User: The target is an alpha/beta hydrolase family protein from Pseudonocardia, and the binder is a minibinder of 93 residues.
Target sequence: MLLDPAIGLDPQDMLETAEESRGDESYPDREAARAAKAESWAGVPAALVDAEVEAHLEERDGTWRWRYSRAALVAAWGEMAREAVVPPAGHPTLIMPATGADFVSEKWLEACRTELGEQLTVIPLDTGHMLYLERSAEVAGHLRRFLEG
Starting binder sequence: SDPREDARDILRLLKRYKDRTLDRQKDLSPEERRRIERRADDLLDRYKDEIDNAPPPEALYRIAQLAALLSATLSPYGYVVVNFFPPFFFYRR

Computed backbone of the complex, before any changes:
Amino acid sequence: MLLDPAIGLDPQDMLETAEESRGDESYPDREAARAAKAESWAGVPAALVDAEVEAHLEERDGTWRWRYSRAALVAAWGEMAREAVVPPAGHPTLIMPATGADFVSEKWLEACRTELGEQLTVIPLDTGHMLYLERSAEVAGHLRRFLEG
Amino acid sequence: SDPREDARDILRLLKRYKDRTLDRQKDLSPEERRRIERRADDLLDRYKDEIDNAPPPEALYRIAQLAALLSATLSPYGYVVVNFFPPFFFYRR
């Protein structure tokens, strides 16, 4: 199951994004951090934004910062720049592209169709990249139907 | 229907999907299969606890996140099925 997979992205763009991610991302208070997250997660229910703040925001040295590792973030951007490969034949695969984003290309989808044929299910959603946060019930319904078939 | 119970139903389906996906990979050595299965079972166990303890709105997003991570864990090509990891990787700037 691939939920708007970010793979085969431009290596130079990913390098620049990784370099920006090394920068200090701190906030003067919890509300400033929440507001930035809510803006970045436009379309995500407020309850899930609140859950992210509760779980992953901490106060350190008089400022507020997200608890996730900067090294892990940089590594993830590097993984997205790896050469795009298709899922292997013989493995039933669900791909859910987010049509409000540009991570999943038609060229890559066509390569997936060629390799997988009838084993491939493609279900696009009219959402941003965070589709499982924006439309969690709809995504879960598609997962159930795929897993039951 | 109850979102938490829906998430538990999908969790049972994902356990079956894990077993079938490992069985399809006939060229895995017994040691490689045990390593992959252990990692997949650790993910399934952690997300079972999160689903049981999460508020209902979060249960469905947790199961979708698990499905993505499980796909990456089970893939014979590893990063072929790279999905978004924790939310800080999935937001747009």
């Amino acid at each position: 199951m691939l939920l708007d997979p970010a793979i085969g992205l431009d290596p130079q763009d990913m390098l620049e994004t990784a370099e920006e991610s090394r920068g200090d991302e701190s906030y003067p208070d919890r509300e400033a951090a929440r507001a930035a997250k809510a803006e970045s997660w436009a379309g995500v229910p407020a309850a899930l934004v609140d859950a992210e703040v509760e779980a992953h925001l901490e106060e350190r040295d008089g400022t507020w910062r997200w608890r996730y590792s900067r090294a892990a973030l940089v590594a993830a951007w590097g993984e997205m720049a790896r050469e795009a490969v298709v899922p292997p034949a013989g493995h039933p695969t669900l791909i859910m592209p987010a049509t409000g984003a540009d991570f999943v290309s038609e060229k890559w989808l066509e390569a997936c169709r060629t390799e997988l044929g009838e084993q491939l299910t493609v279900i696009p959603l009219d959402t941003g990249h965070m589709l499982y946060l924006e439309r969690s019930a709809e995504v879960a319904g598609h997962l159930r139907r795929f897993l039951e078939g | 229907s109850d979102p938490r119970e829906d998430a538990r139903d999908i969790l049972r389906l994902l356990k079956r999907y894990k077993d079938r996906t490992l069985d399809r990979q006939k060229d895995l050595s017994p040691e490689e299969r045990r390593r992959i299965e252990r990692r997949a079972d650790d993910l399934l166990d952690r997300y079972k606890d999160e689903i049981d303890n999460a508020p209902p709105p979060e249960a469905l997003y947790r199961i979708a996140q698990l499905a993505a991570l499980l796909s990456a864990t089970l893939s014979p090509y590893g990063y072929v099925v790279v999905n978004f990891f924790p939310p800080f990787f999935f937001y747009r700037r």
Structures and verdicts alike are computed estimates of how good the interface looks, with no experiment behind them. Comment on whether Ser71Ala/Phe84Trp/Phe89Ile in the binder favours or disfavours binding to the target.

Advisor: It is predicted to disfavour binding, by a wide margin, so the starting design remains the incumbent. In the incumbent, Ser71 on helix 3 hydrogen-bonds through its side chain to the backbone of target Met1. Phe84, in the C-terminal loop, lies against target Met80 and His129, and Phe89 against target Leu73. Ala71 and Ile89 have no steady contact, and Trp84 only grazes target Leu3, Asp4 and Tyr132. Alanine cannot make serine's side-chain hydrogen bond, which may contribute, but the three mutations cannot be separated.

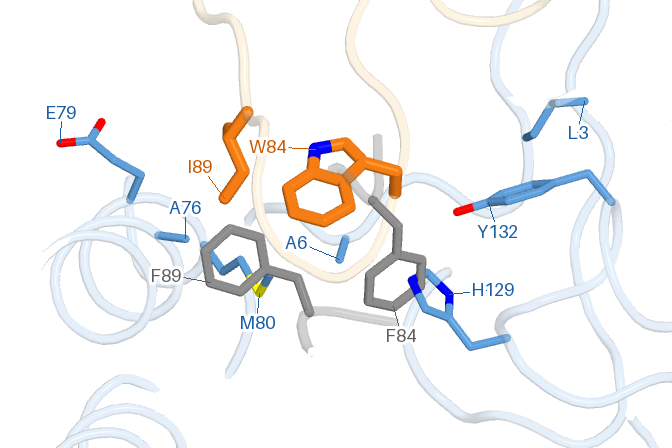
Close-up of Phe84Trp and Phe89Ile, with the old side chains gray, the new ones orange and target residues, including Met80, His129 and Tyr132, blue. In every panel, a dashed line is a polar contact in that particular model; a bond that most other predictions lack is treated as absent in the text.

User: Predict the direction in which Phe85Pro shifts affinity for the target.

Advisor: Downward; predicted affinity drops sharply, and the incumbent stays. Phe85 is a loop residue that only grazes target Tyr132. Pro85 sits against target Met130 instead, but the whole pose shifts. Tyr17 leaves target Met1, Arg24 leaves Pro92 and Leu60 leaves Ala137, while Asp6 and Ile10 pick up Ala140 and Leu143. A likely factor is the loss of a large aromatic side chain, which the local contact gained by proline doesn't offset.

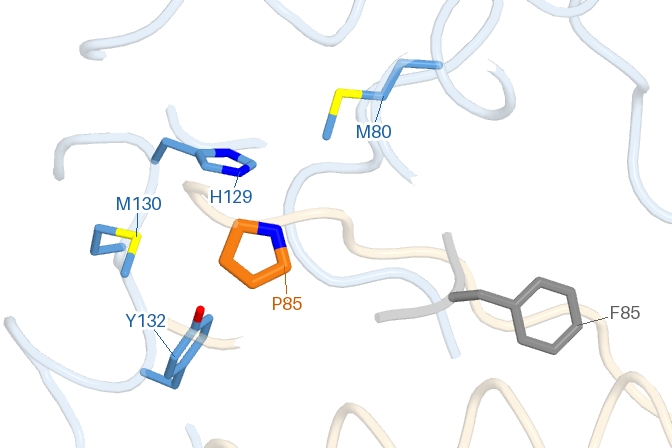
Close-up of Phe85Pro, the old binder laid onto the new pose, with target Met80, His129, Met130 and Tyr132.

User: If you tried Thr21Ser/Ile63Val/Pro76Arg in the binder, what outcome for binding would you anticipate?

Advisor: A predicted decline, so the incumbent is kept. On helix 1, residue 21 brushes target His91 as either threonine or serine. On helix 3, Ile63 lightly touches target Ala140 and Leu143, and the shorter Val63 loses that. In the loop, Pro76 rests on target Pro88, whereas Arg76 finds no steady partner. The charged, flexible arginine probably suits a proline surface less well, but the candidate doesn't show which mutation matters most.

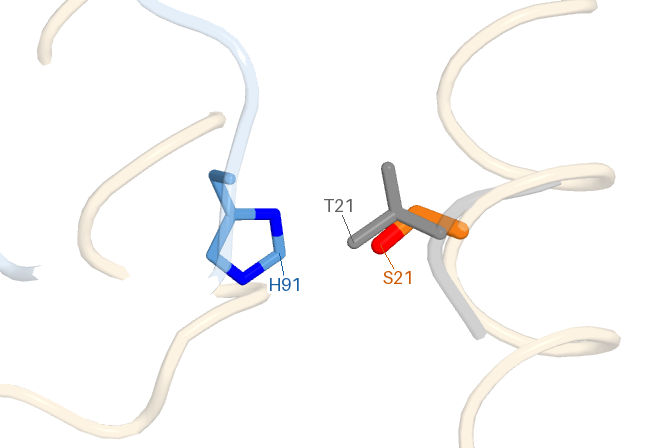
Close-up of Thr21Ser, the old binder laid onto the new pose, with target His91.

User: Will the target be bound less tightly after Val80Thr?

Advisor: Yes, much less tightly, according to the prediction; the incumbent holds. Val80, in the loop, makes a nonpolar contact with target Val85, and Thr80 makes no steady contact. Threonine is close to valine in size but carries a polar hydroxyl, which is probably less at home beside a valine. The pose also shifts: Arg92 gains a salt bridge with target Glu58, while Asn83 loses its hydrogen bond to the backbone of target Leu3. These contacts don't fully explain so large a drop.

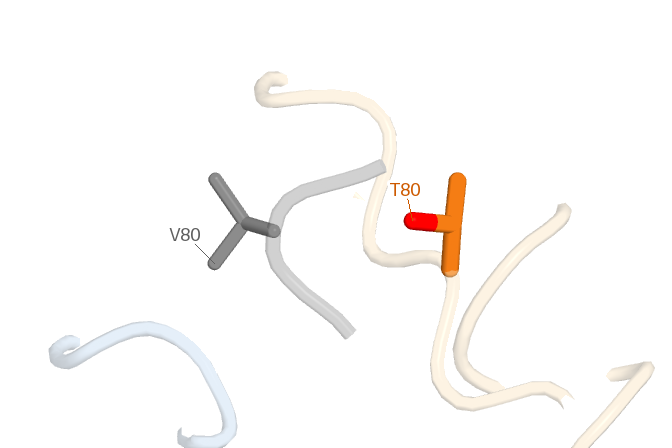
Close-up of Val80Thr, the old binder laid onto the new pose, with no target residue near enough to be drawn.

User: Comment on whether Thr21Leu/Glu58Trp/Pro87Phe favours or disfavours binding.

Advisor: It is predicted to disfavour binding strongly, and the incumbent stays. Leu21 still only brushes target His91. On helix 3, the binder's Glu58 touches target Ala51, and Trp58 covers both Leu48 and Ala51. In the loop, Pro87 moves from target Trp41 to Tyr132 on becoming phenylalanine. Contact is mostly kept or enlarged, so the contacts don't explain the drop, and it can't be pinned on one mutation.

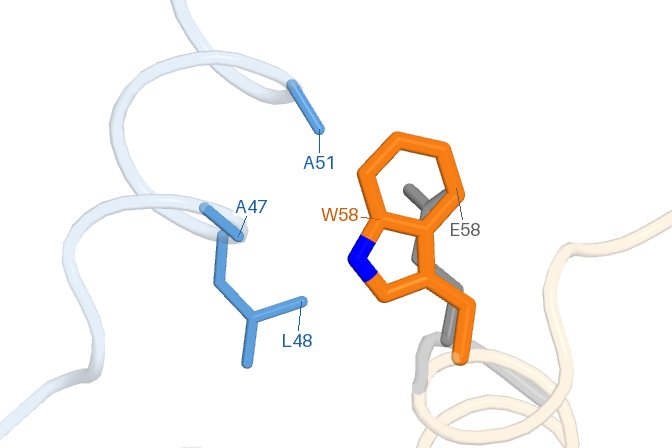
Close-up of Glu58Trp, with target Ala47, Leu48 and Ala51.

User: Predict the direction in which Phe88Tyr shifts affinity.

Advisor: Downward; affinity is predicted to drop, and the incumbent is retained. Phe88, near the end of the loop, has no steady target contact, whereas Tyr88 settles against target Tyr68. Elsewhere, Arg20 gains a side-chain hydrogen bond to the backbone of target Leu147, but Tyr17, Arg24 and Leu60 lose their contacts with Met1, Pro92 and Ala137. With gains and losses mixed, the cause stays unclear.

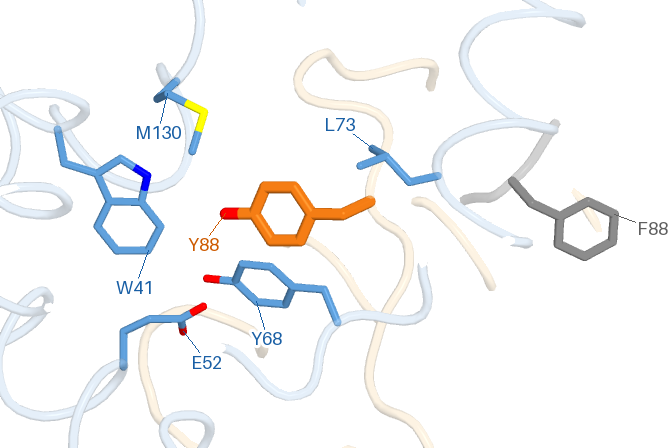
Close-up of Phe88Tyr, the old binder laid onto the new pose, with target residues including Trp41, Tyr68 and Met130.

User: If you tried Tyr61Leu/Ser71Glu/Asn83Asp, what outcome would you anticipate?

Advisor: A decline, by the prediction, so the incumbent stands. On helix 3, Leu61 keeps Tyr61's contacts with target Tyr132 and Leu133 but loses Leu48. Glu71 keeps the side-chain hydrogen bond to the backbone of target Met1. In the loop, Asn83 gives up its side-chain hydrogen bonds to the backbones of target Met1 and Leu3, and Asp83 merely grazes His129 and Tyr132. That is the clearest loss, though a combined candidate cannot show that it is the cause.

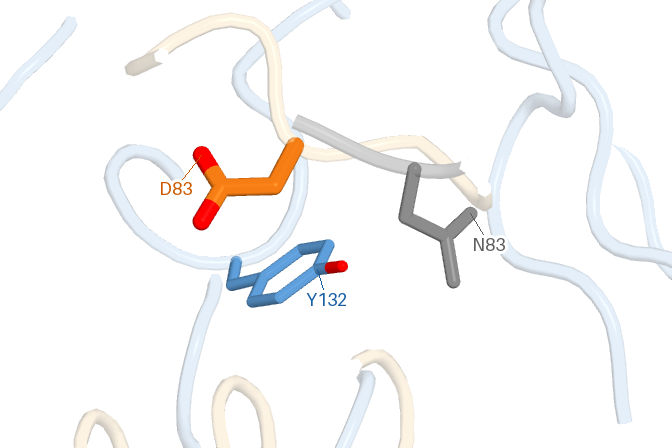
Close-up of Asn83Asp, the old binder laid onto the new pose, with target Tyr132.

User: Will the target be bound less tightly after Ser75His/Val81Asn/Asn83Asp?

Advisor: No, more tightly, according to the prediction, and this candidate becomes the incumbent. All three positions are in loops. Ser75 has no steady contact, while His75 lies against target His91. Val81 exchanges target Leu2 for a light touch on Asp4 and Ala6, and Asp83 again loses the hydrogen bonds of Asn83. The larger, aromatic histidine plausibly helps by covering His91, but no single mutation can claim the gain. Asp83 is at least tolerated in this combination.

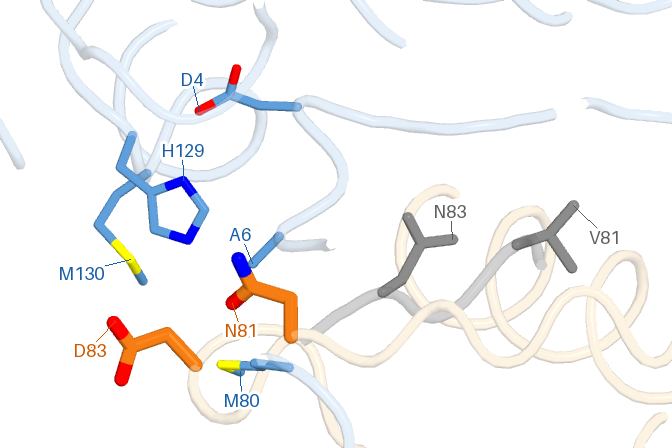
Close-up of Val81Asn and Asn83Asp, the old binder laid onto the new pose, with target residues including Asp4, Ala6 and His129.

User: On that new incumbent, comment on whether Ala67Ser/His75Asn/Arg92Asp favours or disfavours binding.

Advisor: It is predicted to disfavour binding, by a wide margin, and the incumbent is unchanged. On helix 3, Ser67 gains a side-chain hydrogen bond to the backbone of target Met1 but loses Leu143. Asn75 leaves target His91 and just touches Pro88. Arg92, next to the C-terminus, forms a salt bridge with target Glu58; Asp92 loses it, though its backbone stays paired with that of target Arg67. Placing a negative charge near Glu58 is a likely liability, but the three effects remain entangled.

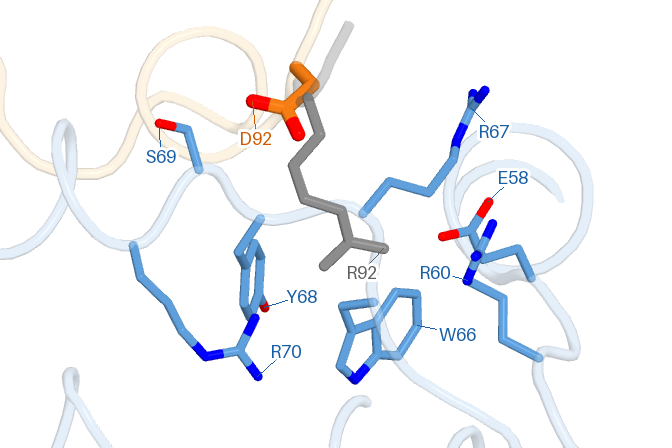
Close-up of Arg92Asp, with target residues including Glu58, Arg60, Arg67 and Ser69.

User: Predict the direction in which Gln65Met shifts affinity.

Advisor: Neither direction; affinity is predicted to be about unchanged, so the incumbent stays. Gln65 on helix 3 lightly touches target Tyr132, and Met65 makes a firmer contact with it. Neighbouring Ala64 loses its own contact with the same tyrosine, so one contact probably replaces another.

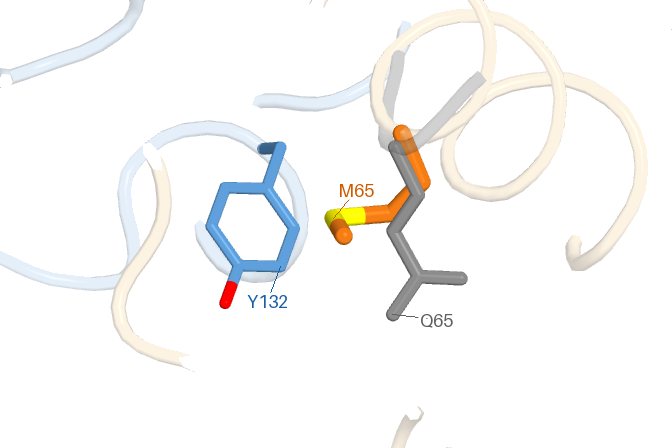
Close-up of Gln65Met, with target Tyr132.

User: If you tried Tyr17Leu/Gln65Phe/Pro87Asn, what outcome would you anticipate?

Advisor: A steep decline, by the prediction; the incumbent is kept. Tyr17 on helix 1 lies against target Met1 and Leu147, but Leu17 only skims Leu147. Phe65 loses the light touch on target Tyr132, and residue 87 has no steady contact before or after. The pose shifts, and Leu14, Arg24 and Gln25 lose Met1, Pro92 and His91. Leucine's smaller, non-aromatic side chain may cover less of the target than tyrosine, but the share of each mutation is unknown.

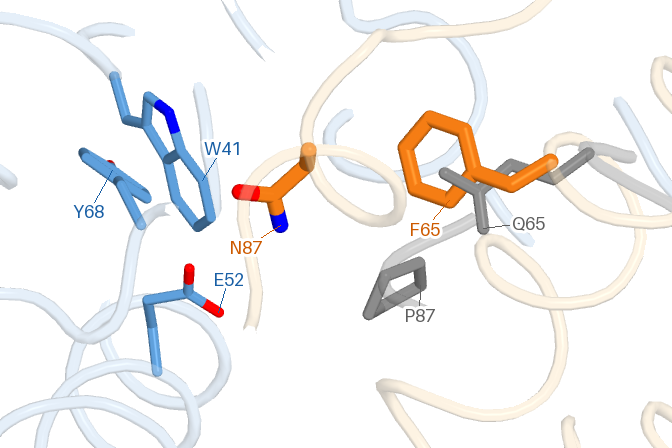
Close-up of Gln65Phe and Pro87Asn, the old binder laid onto the new pose, with target Trp41, Glu52 and Tyr68.

User: Will the target be bound less tightly after Leu14Met?

Advisor: Yes, less tightly, the prediction says, and the incumbent holds. Leu14 on helix 1 touches target Met1 and Leu147, and Met14 keeps only Leu147. Methionine is nonpolar too, so the difference may lie in its longer, more flexible shape. Asp6 gains a backbone hydrogen bond to target Arg144, which doesn't rescue the prediction.

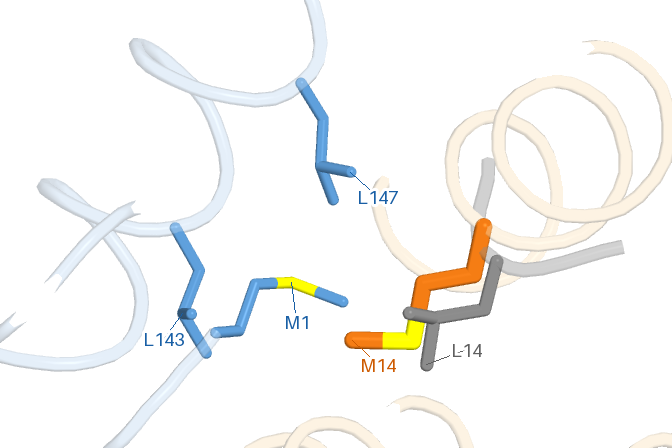
Close-up of Leu14Met, with target Met1, Leu143 and Leu147.

User: Comment on whether Val82Pro favours or disfavours binding.

Advisor: It is predicted to do neither, so the incumbent remains. Residue 82 is in the loop and has no steady target contact as valine or proline, which probably explains the small effect. Asp6 again gains a backbone hydrogen bond to target Arg144, with no visible benefit.

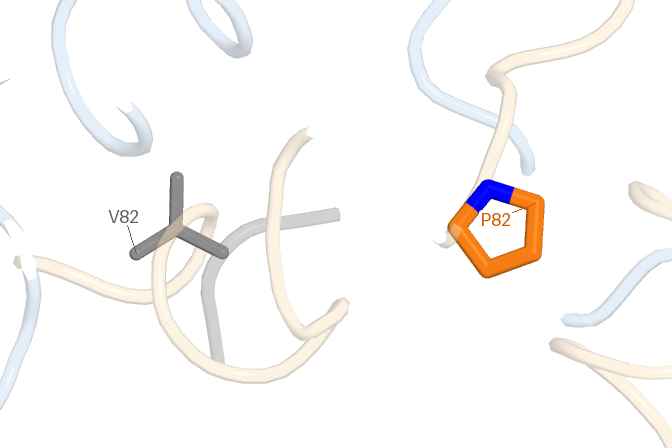
Close-up of Val82Pro, the old binder laid onto the new pose, with no target residue near enough to be drawn.

User: Predict the direction in which Tyr61Ala shifts affinity.

Advisor: Upward; affinity is predicted to rise, and this candidate becomes the incumbent. Tyr61 on helix 3 lies on target Tyr132 and Leu133, while Ala61 only grazes them and Ser136. In return, Phe85 reaches Leu133, Pro86 reaches Tyr68, and the Arg92 side chain hydrogen-bonds to the backbone of Tyr68. The small alanine may leave room for the loop to approach. As the only mutation here, it earns the predicted gain.

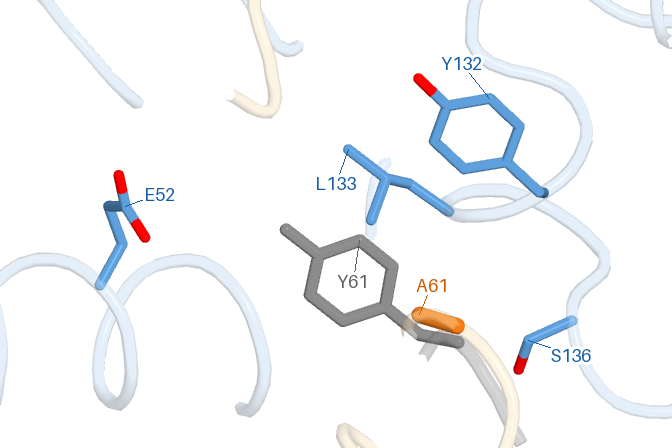
Close-up of Tyr61Ala, with target Glu52, Tyr132, Leu133 and Ser136.

User: With Ala61 now in place, what outcome would you anticipate from Phe88Ile?

Advisor: Essentially no change is predicted, and the incumbent stays. Neither Phe88 nor Ile88 has a steady target contact, so a small effect is reasonable. Around it, Ala61 and Gln65 settle on target Tyr132 and the Asn81 side chain hydrogen-bonds to the backbone of Leu3, while Arg92 loses its hydrogen bond to the backbone of Tyr68.

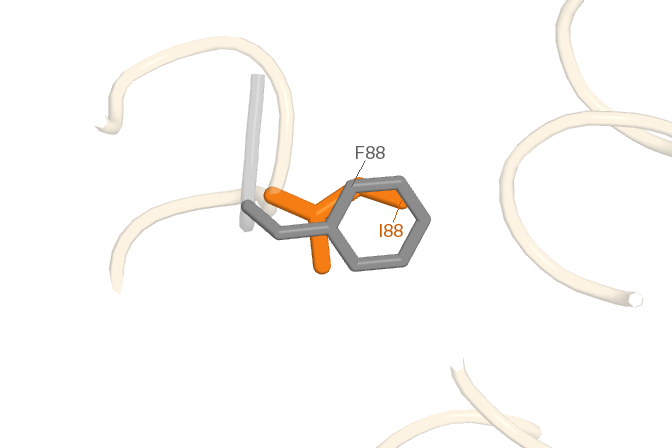
Close-up of Phe88Ile, with no target residue near enough to be drawn.

User: Will the target be bound less tightly after Ala61Tyr/His75Ser/Arg92Phe?

Advisor: Yes, less tightly, by the prediction, and the incumbent is retained. Tyr61 regains target Leu48, Tyr132 and Leu133, but Phe85 loses the last two. Ser75 loses His91. Phe92 loses the salt bridge with target Glu58 and the hydrogen bonds to Arg67 and Tyr68. Phenylalanine cannot replace arginine's charge, a probable cost, though the candidate doesn't isolate it.

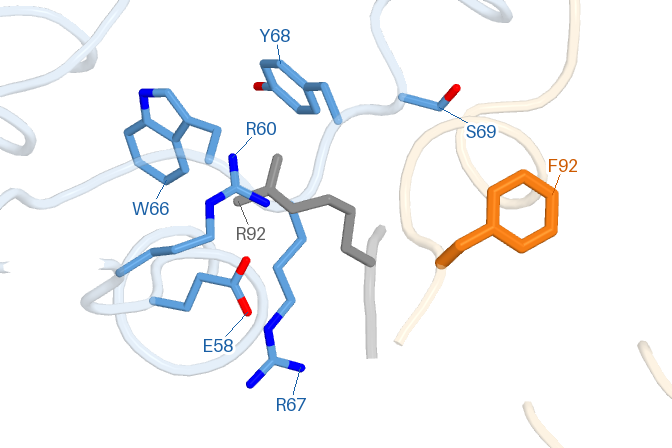
Close-up of Arg92Phe, with target residues including Glu58, Arg60, Arg67 and Tyr68.

User: Comment on whether Arg92Tyr, on its own, favours or disfavours binding.

Advisor: It is predicted to do neither, so the incumbent stays. Arg92 has its salt bridge with target Glu58 but also sits near the like charge of Arg60. Tyr92 replaces the salt bridge with a hydrogen bond to Glu58 and lies against Glu58, Arg67 and Tyr68. Its polar hydroxyl and aromatic ring plausibly make up for the lost charge.

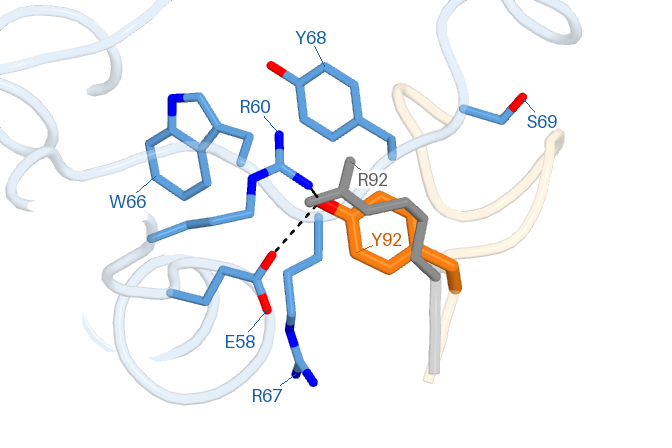
Close-up of Arg92Tyr, with target residues including Glu58, Arg60, Arg67 and Tyr68.

User: Which design is the overall best, and what does this target want from a binder?

Advisor: The best is the incumbent carrying Ser75His/Val81Asn/Asn83Asp and Tyr61Ala, predicted to bind better than the start.
Final binder sequence: SDPREDARDILRLLKRYKDRTLDRQKDLSPEERRRIERRADDLLDRYKDEIDNAPPPEALARIAQLAALLSATLHPYGYVNVDFFPPFFFYRR

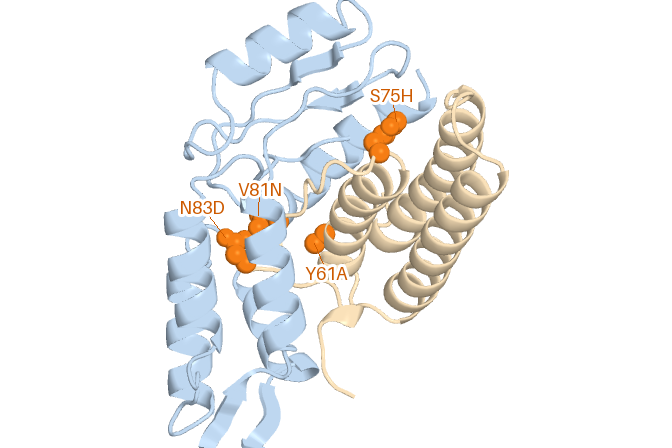
The whole final complex, target pale blue and binder pale orange, with the side chains that differ from the start as orange spheres.

On helix 1, the predictions favor nonpolar or aromatic side chains facing target Met1, Ala140 and Leu147. Leu14 is preferred to methionine, and Tyr17 is best kept, though its replacement was only tried in company. Asp6 and Asp9 form salt bridges with target Arg144; neither was varied, so keeping acids there is a sensible default.

On helix 3, small is favored at 61: alanine beats tyrosine when tested alone. Ser71 offers a hydrogen bond to Met1's backbone, but its own value was never isolated.

In the loops, keep Val80 and Phe85, since Val80Thr and Phe85Pro each bring a large predicted loss. His75 suits target His91: it arrives with a gain, and both candidates that remove it fall, always alongside other mutations. Position 92 wants a side chain that can bond with target Glu58; arginine and tyrosine look equivalent, while aspartate and phenylalanine appear only in losing combinations. Positions 65, 82 and 88 tolerate some changes, but not any change: Phe88Tyr is predicted to hurt where Phe88Ile is neutral.

Above all, avoid judging a mutation by its local contact alone. Several candidates gain contact at the mutated residue and are still predicted to bind worse.